Interviewer: The starting design is an antibody Fv against the bacterial phosphocarrier protein HPr.

Target: MIIKNITVKNASGIHARPATLIVKEVSKFQSDITFIKGEHEVNAKSIMGLMAMAAKQGEEIEIKVEGPDEKEALTAIINLFESNFSEE

Starting design: VH: EVQLVQSGAEVKKPGSSVKVSCKASGGSSDVIYWSWVRQAPGQGLEWMGGILEIFDIPNYAQKFQGRVTITADESTSTAYMELSSLRSEDTAVYYCARDDFPLEDDKKSILSWGQGTLVTVSS VL: NFMLTQPHSVSESPGKTVTISCTRSSGSIEGILVYWYQQRPGSAPTTVIYRDDNRQSGVPDRFSGSIDSSSNSASLTISGLKTEDEADYYCQSYDLKLDEFVFGGGTKLTVL

Backbone model:
């Protein structure tokens, strides 16, 4: 199990485009992936969960990954956040 | 503006199945989530399940798990809900709803509702 | 899982203001989005508020949504009440554990 904190940097936060990109990427992996914001935990493979959590710019998210491919999954998720979900 | 048009009313016998369609016209959203919601006579709204169109990934309320199947056909802009093993308690108006999430950051989502489809289950 | 509790009915006179509450039974309502729907008699629902306090296009600005973390509730406020506002109102939120939407029981608004 790996845990990493990351800050949402993109101006719009986790809206439809970032949520879709997250689900597309995390669905490649077998690991269980959970995003934690305050008291709320969301399955990162759930589009409606991500939309309902609605993380905003500047908010911190804890990423919890547990499974056979957990290291690769975490790396992929970090790359999405650091690329600002390909927002220019 | 998105308009949702559902298939016509149906009368079904207990133990049978019903399949309701919902066709969208208008709209140009890139991320589409379909929901199915029912309303028994004199009762409130009850969420049955939904489907994320792009990944063809449904999720169902636990109450309906095993009896409901939700699908979407992107090429025809149509969603379907099939409910099996019908009972008299399944008599309700069935609504589709469609959440259109634009990819553009400055646009707001739109959640549209169909007109409803009355399904009556009687012997 | 949780329930969303709404008053069964509220009534108020034209021109006045009404607030309809939606209280979450367990877990915080803050940080999870809330939607509000209007359903006039004999009609399909229509969306009034999405994502807490955003009015859907075409909804008058006399409709507003808010969250109160201290009471663990969402509220729909309708100012300048009109007779056409007479309807049933439903809140909706999301259960992250079950991955399901949850509706409130609905509130019948009567405009006298």
């Amino acid at each position: 199990m790996i845990i990493k904190n990351i800050t949402v940097k993109n101006a719009s936060g986790i809206h439809a485009r970032p949520a879709t990109l997250i689900v597309k990427e995390v669905s490649k992996f077998q690991s269980d992936i959970t995003f934690i914001k305050g008291e709320h935990e969301v399955n990162a493979k759930s589009i409606m969960g991500l939309m309902a959590m609605a993380a905003k710019q500047g908010e911190e998210i804890e990423i919890k990954v547990e499974g056979p491919d957990e290291k690769e999954a975490l790396t992929a998720i970090i790359n999405l956040f650091e690329s600002n979900f390909s927002e220019e | 503006e998105v308009q949702l048009v559902q298939s016509g009313a149906e009368v079904k016998k207990p133990g049978s199945s019903v399949k309701v369609s919902c066709k969208a016209s208008g709209g140009s959203s890139d991320v589409i989530y379909w929901s199915w919601v029912r309303q028994a006579p004199g009762q409130g709204l009850e969420w049955m399940g939904g489907i994320l169109e792009i990944f063809d990934i449904p999720n169902y309320a636990q109450k309906f798990q095993g009896r409901v199947t939700i699908t979407a056909d992107e090429s025809t802009s149509t969603a379907y809900m099939e409910l099996s093993s019908l009972r008299s308690e399944d008599t309700a108006v069935y609504y589709c709803a469609r959440d259109d999430f634009p990819l553009e950051d400055d646009k707001k989502s739109i959640l549209s509702w169909g007109q409803g489809t009355l399904v009556t289950v009687s012997s | 899982n949780f329930m969303l509790t709404q008053p069964h009915s509220v009534s108020e006179s034209p021109g006045k203001t009404v607030t309809i509450s939606c209280t979450r039974s367990s877990g915080s309502i803050e940080g999870i989005l809330v939607y509000w729907y209007q359903q006039r008699p004999g009609s399909a629902p229509t969306t009034v508020i999405y994502r807490d306090d955003n009015r859907q296009s075409g909804v008058p600005d006399r409709f507003s949504g808010s969250i109160d973390s201290s009471s663990n509730s969402a509220s729909l406020t309708i100012s300048g009440l009109k007779t056409e506002d007479e309807a049933d109102y439903y809140c909706q939120s999301y259960d992250l554990k079950l991955d399901e939407f949850v509706f409130g029981g609905g509130t019948k608004l009567t405009v006298l």

How does it sit?

Designer: Mostly against the target's helices. VH Y33, VH F101, VL Y94 and VL F101 gather around target M48, while VH F55 lies on target T20, V23 and K24. VL I32 and VL L96 reach the strand carrying target H40. Numbering is sequential along each chain, and residues without VH or VL belong to the target. All structures and effects here are computed, and none is confirmed by experiment. Each mutant is compared with the reference, the best design so far.

Interviewer: VH F101, in CDR-H3, rests against A16, M48 and M51. What does VH F101N do?

Designer: The modelled interface deteriorates. Asparagine finds no lasting contact, the pose shifts, and VL L33 loses its backbone hydrogen bond to A52. A small polar amide probably suits this nonpolar patch poorly.

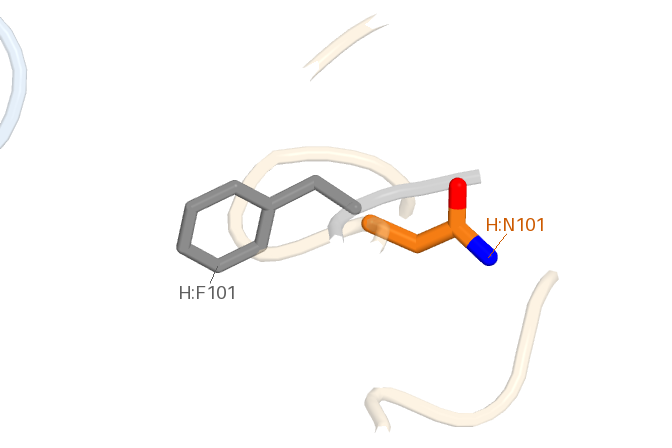
VH F101N, with the old side chain gray and the new one orange; target residues, blue in close-ups, are too distant to appear here. Here and below, any dashes link polar atoms that lie close in one sampled model; the discussion ignores those that don't recur across predictions.

Interviewer: In the same loop, VH D105 touches S12. What about VH D105Y?

Designer: The predicted effect is neutral. Tyrosine also touches S12, so the larger ring seems to add nothing useful.

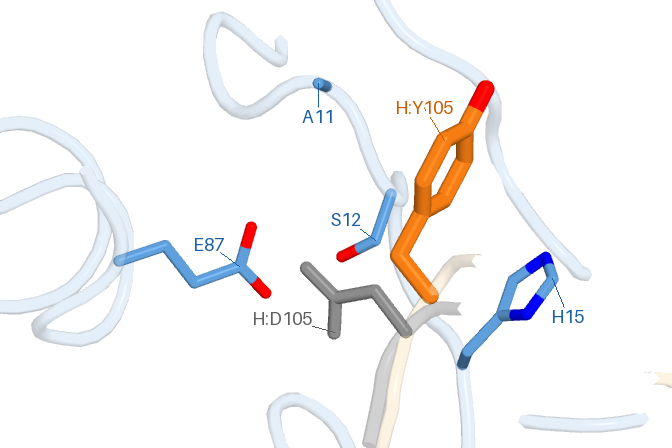
VH D105Y beside target A11, S12, H15 and E87.

Interviewer: VH D30, in CDR-H1, has no consistent target contact. How does VH D30G fare?

Designer: The modelled interaction stays much the same. Glycine makes no regular contact either, which fits a position outside the interface.

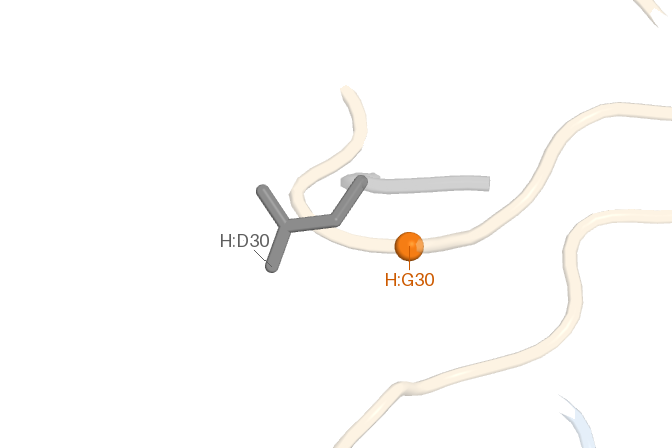
VH D30G, with no target residue near enough to draw.

Interviewer: Back at VH D105, next to S12, what comes of VH D105N?

Designer: The modelled interface holds level. Asparagine keeps the S12 contact with a similar shape and no charge, suggesting that the charge is dispensable.

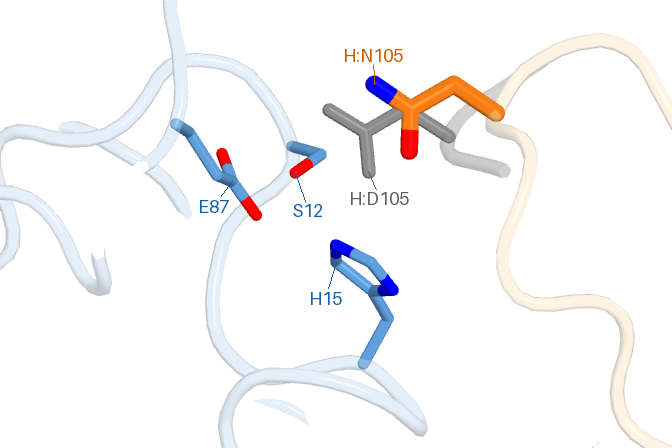
VH D105N with target S12, H15 and E87.

Interviewer: VL Y94, in CDR-L3, lies across M48, G49 and A52. What happens with VL Y94E?

Designer: The predicted effect is strongly negative. The mutant has no reliable pose, so I cannot describe its contacts. Glycine and alanine leave a flat stretch of helix that a ring can cover, and a charged glutamate is probably a poor replacement.

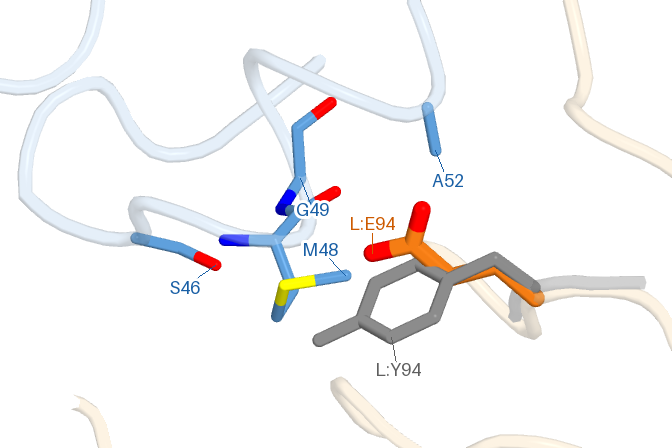
VL Y94E laid onto the reference pose, with target S46, M48, G49 and A52.

Interviewer: And VH D105S, shortening the side chain that meets S12?

Designer: There is no real change in the modelled interaction. Serine touches H15 instead. With tyrosine, asparagine and serine all tolerated, this position appears permissive.

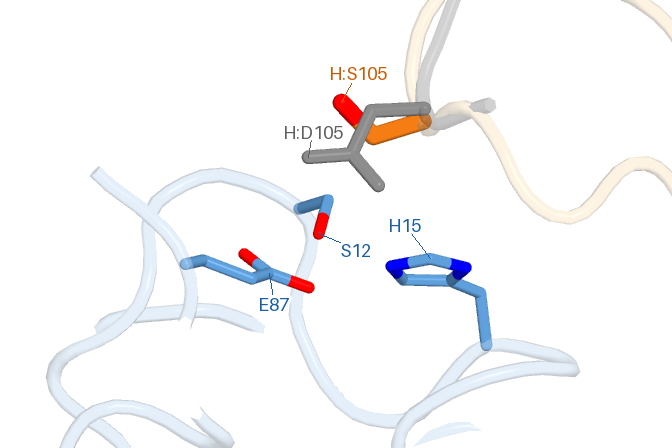
VH D105S near target S12, H15 and E87.

Interviewer: VL I32, in CDR-L1, contacts H40 and A52. What does VL I32S do?

Designer: The modelled interface improves, and this mutant becomes the reference. Serine itself has no persistent target contact. Elsewhere, VL Y94 gains a hydrogen bond to the G49 backbone, VL L33 reaches M48, and VH V31 meets T20. Backbone hydrogen bonds from VL E30 to H40 and VL L33 to A52 disappear, as does the contact of VH F101 with A16. The smaller residue may let the neighbouring loops settle better against the helices.

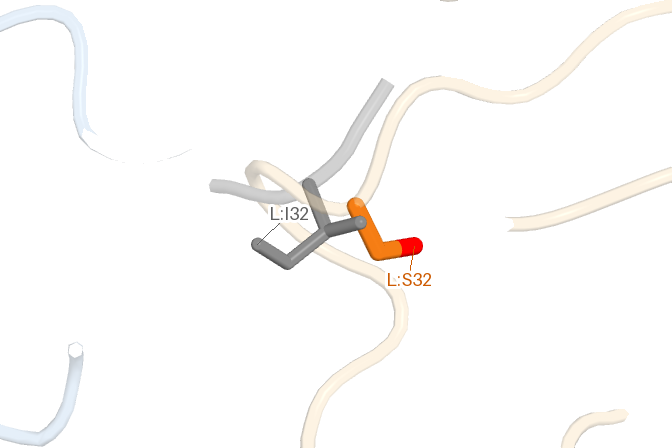
VL I32S, with the old binder laid onto the new pose and no target residue close enough to show.

Interviewer: Its neighbour VL G31 only grazes H40 and A52. What about VL G31S?

Designer: The predicted effect is negligible. Serine rests on H40 and VL L96 reaches G49, but VL Y94 loses its A52 contact and its bond to G49. The gains and losses may cancel.

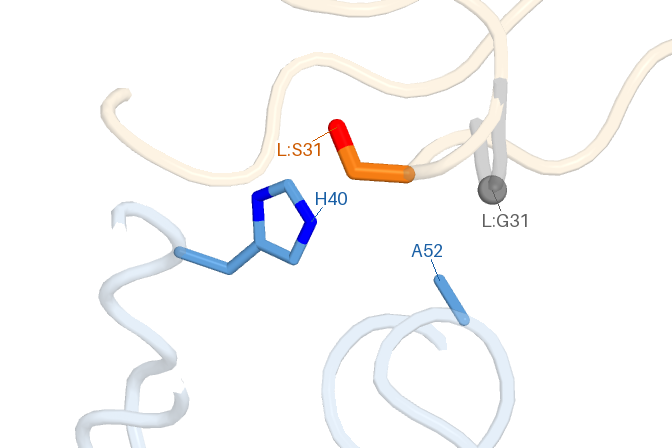
VL G31S with target H40 and A52.

Interviewer: VH L103, in CDR-H3, leans on R17. How does VH L103E compare?

Designer: The modelled interaction is about as strong as before. Glutamate forms a salt bridge with K24, as does VH D30, while VH F55 loses touch with that lysine. Exposed charge pairs often gain little over their interactions with water, which may apply here.

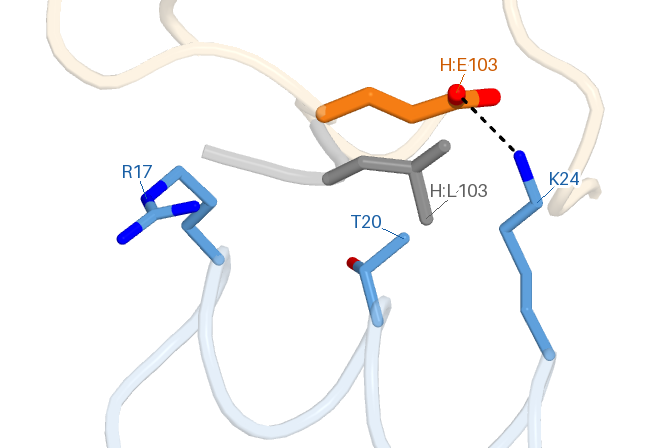
VH L103E in overlaid poses, with target R17, T20 and K24.

Interviewer: VH V31, in CDR-H1, sits against T20. What follows from VH V31S?

Designer: The modelled interface is neither better nor worse. Serine only brushes T20, VH F101 regains A16, and VL L96 leaves A52. The valine's contact seems to matter little.

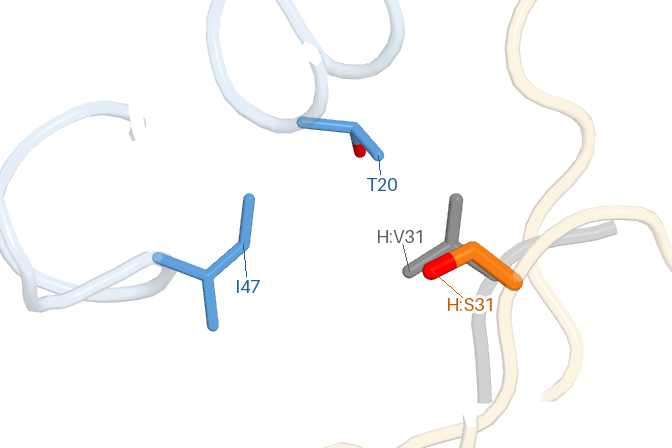
VH V31S alongside target T20 and I47.

Interviewer: VL E30, in CDR-L1, hardly reaches H40. What does VL E30Y bring?

Designer: A neutral predicted effect. The new residue bonds to H40 through its backbone, which needs no particular side chain. VH E104 pairs with R17, but VH V31 leaves T20 and VH F101 trades M48 for A16, apparently without net benefit.

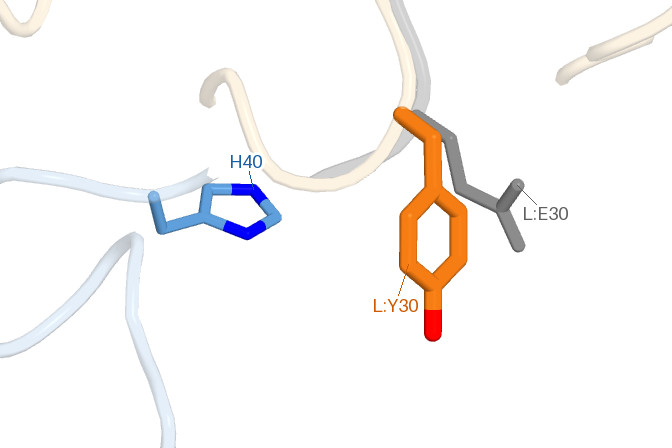
VL E30Y next to target H40.

Interviewer: VL F101, in CDR-L3, presses on M48. What about VL F101D?

Designer: The modelled interaction gets much weaker. Aspartate makes no stable contact with the target. A likely cost is placing a charge among the nonpolar groups around the methionine.

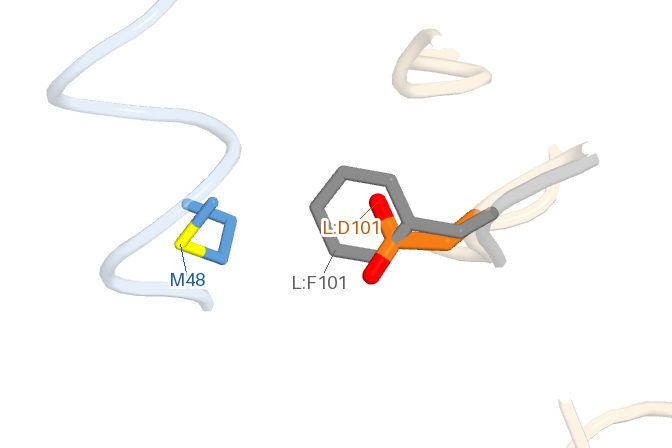
VL F101D with target M48.

Interviewer: In the current reference, VL Y94 covers M48, G49 and A52 and hydrogen-bonds to S46 and the G49 backbone. How does VL Y94S fare?

Designer: The modelled interface deteriorates sharply. Serine holds none of those contacts. Nearby, VL K97 gains a backbone hydrogen bond to N43 and VL L96 exchanges H40 for G49, without making up the loss. A hydroxyl alone seems insufficient without the ring's reach and surface.

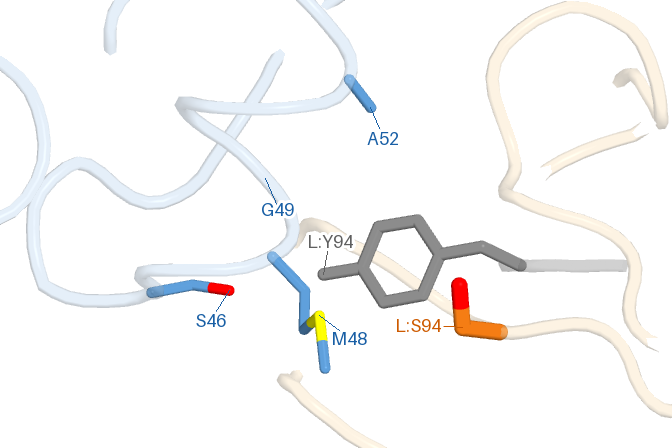
VL Y94S facing target S46, M48, G49 and A52.

Interviewer: VL L33, in CDR-L1, touches M48 and A52. What is the result of VL L33W?

Designer: The predicted effect is negative. Tryptophan lies on M51 and A52, no longer on M48. VL Y94 loses its bond to G49, and VL L96 leaves A52. The bulky ring may disturb the fit of neighbouring CDR-L3.

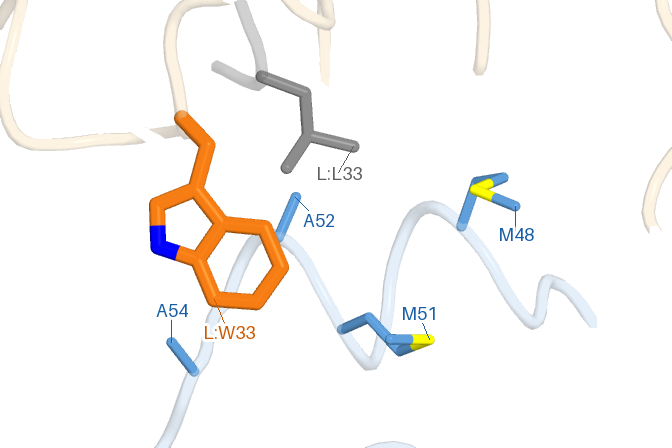
VL L33W among target M48, M51, A52 and A54.

Interviewer: VH F55, in CDR-H2, spans T20, V23 and K24. And VH F55M?

Designer: That leaves the modelled interaction essentially unchanged. Methionine meets S27 and K45 instead, and VH I54 takes up K24. VH L103 gains a backbone hydrogen bond to R17, while VL Y94 loses its bond to S46. This region seems to accept more than one packing arrangement.

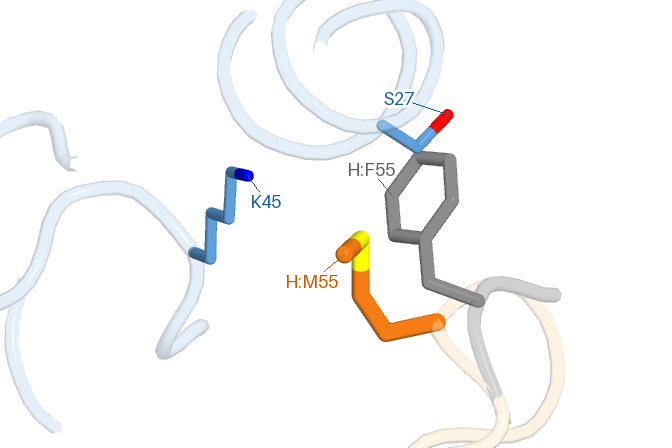
VH F55M in overlaid poses, with target S27 and K45.

Interviewer: Returning to VL F101 and its contact with M48, what does VL F101L do?

Designer: The predicted effect is roughly neutral. Leucine has no sustained target contact, and the pose shifts, bringing VH V31 to K24, VH F55 to K45 and the VH L103 backbone to R17. Since leucine and aspartate both give up M48, the aspartate's penalty probably comes from its charge or its lack of nonpolar bulk.

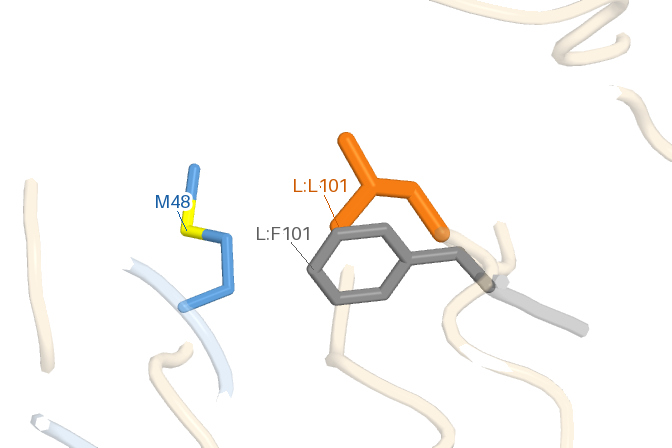
VL F101L beside target M48.

Interviewer: What about VL Y94K, replacing the tyrosine that bonds to S46 and lies over M48, G49 and A52?

Designer: The modelled interaction gets far weaker, and no dependable pose emerges. Both charges and a small polar residue now fare badly here, which points to loss of the tyrosine as the common cause.

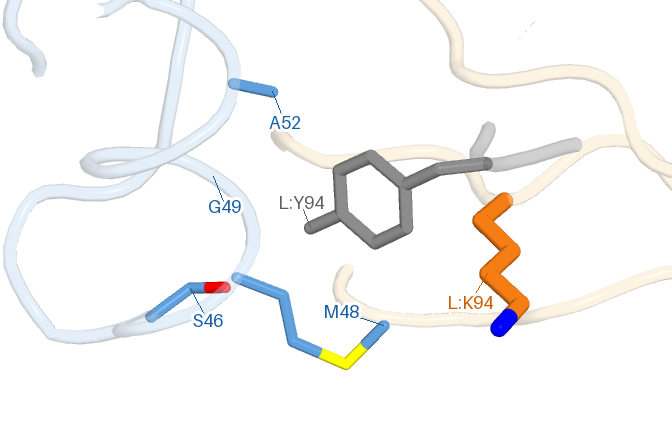
VL Y94K with target S46, M48, G49 and A52.

Interviewer: VH F101 contacts M48 in the reference. What happens with VH F101I?

Designer: The predicted effect is positive, and the substitution is kept. Isoleucine settles against M51, and VH E104 gains a salt bridge with R17. Unlike asparagine, isoleucine keeps the position nonpolar, and its compact branched shape may seat the loop better than a ring does. The same bridge appears with VL E30Y without overall gain, so it may not be the whole explanation.

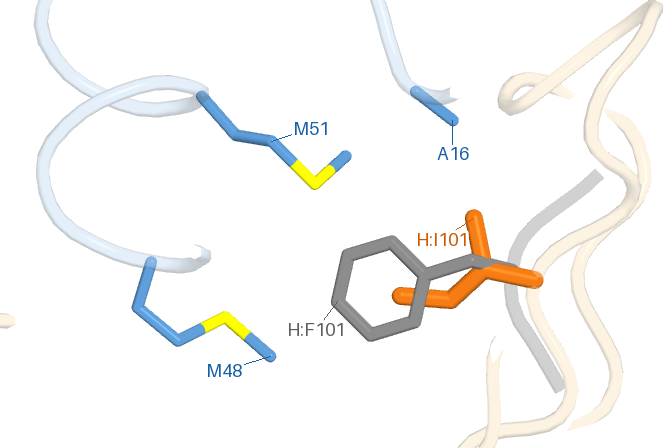
VH F101I with target A16, M48 and M51.

Interviewer: Which design is best overall?

Designer: The one carrying VL I32S/VH F101I, whose modelled interface improves greatly over the start and is predicted with confidence.

Final design: VH: EVQLVQSGAEVKKPGSSVKVSCKASGGSSDVIYWSWVRQAPGQGLEWMGGILEIFDIPNYAQKFQGRVTITADESTSTAYMELSSLRSEDTAVYYCARDDIPLEDDKKSILSWGQGTLVTVSS VL: NFMLTQPHSVSESPGKTVTISCTRSSGSIEGSLVYWYQQRPGSAPTTVIYRDDNRQSGVPDRFSGSIDSSSNSASLTISGLKTEDEADYYCQSYDLKLDEFVFGGGTKLTVL

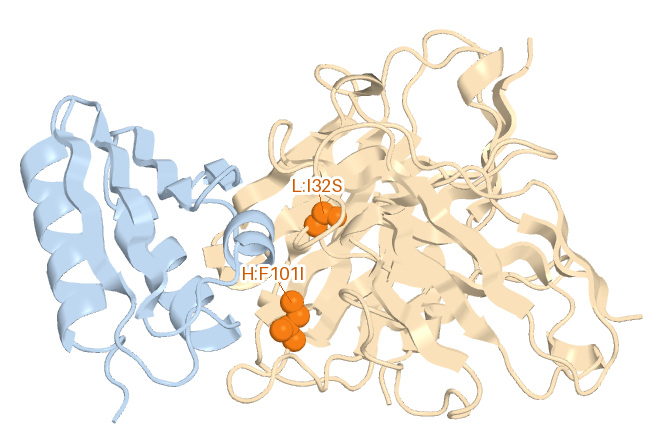
The whole final complex, with the target pale blue, the binder pale orange and the side chains of VL I32S/VH F101I as orange spheres.

Interviewer: So what does this target want from a binder?

Designer: The predictions favor nonpolar cover for the helical patch from I47 to A52. Tyrosine at VL 94 is the clearest preference, supplying both a broad ring and hydrogen bonds to S46 and the G49 backbone. VH Y33, VL L33 and VL F101 join it around M48, with VH L52 on I47, VH I101 and VL R51 on M51, and VL L96 linking A52 to H40 and V42. The preferred side chains are a compact hydrophobic one at VH 101, phenylalanine or leucine at VL 101, leucine over tryptophan at VL 33, and small serine over isoleucine at VL 32.

Polar contacts border that patch: VL D99 with S46, VH D106 with the A16 backbone, and VH E104 and the VH L103 backbone with R17. No mutant isolates their worth. The substitutions at VH 30, 31, 55, 103 and 105 and at VL 30 and 31 make little predicted difference, even when they add a salt bridge. What the predictions disfavor is a charged or small polar residue at VL 94, aspartate at VL 101, asparagine at VH 101, and extra bulk at VL 33.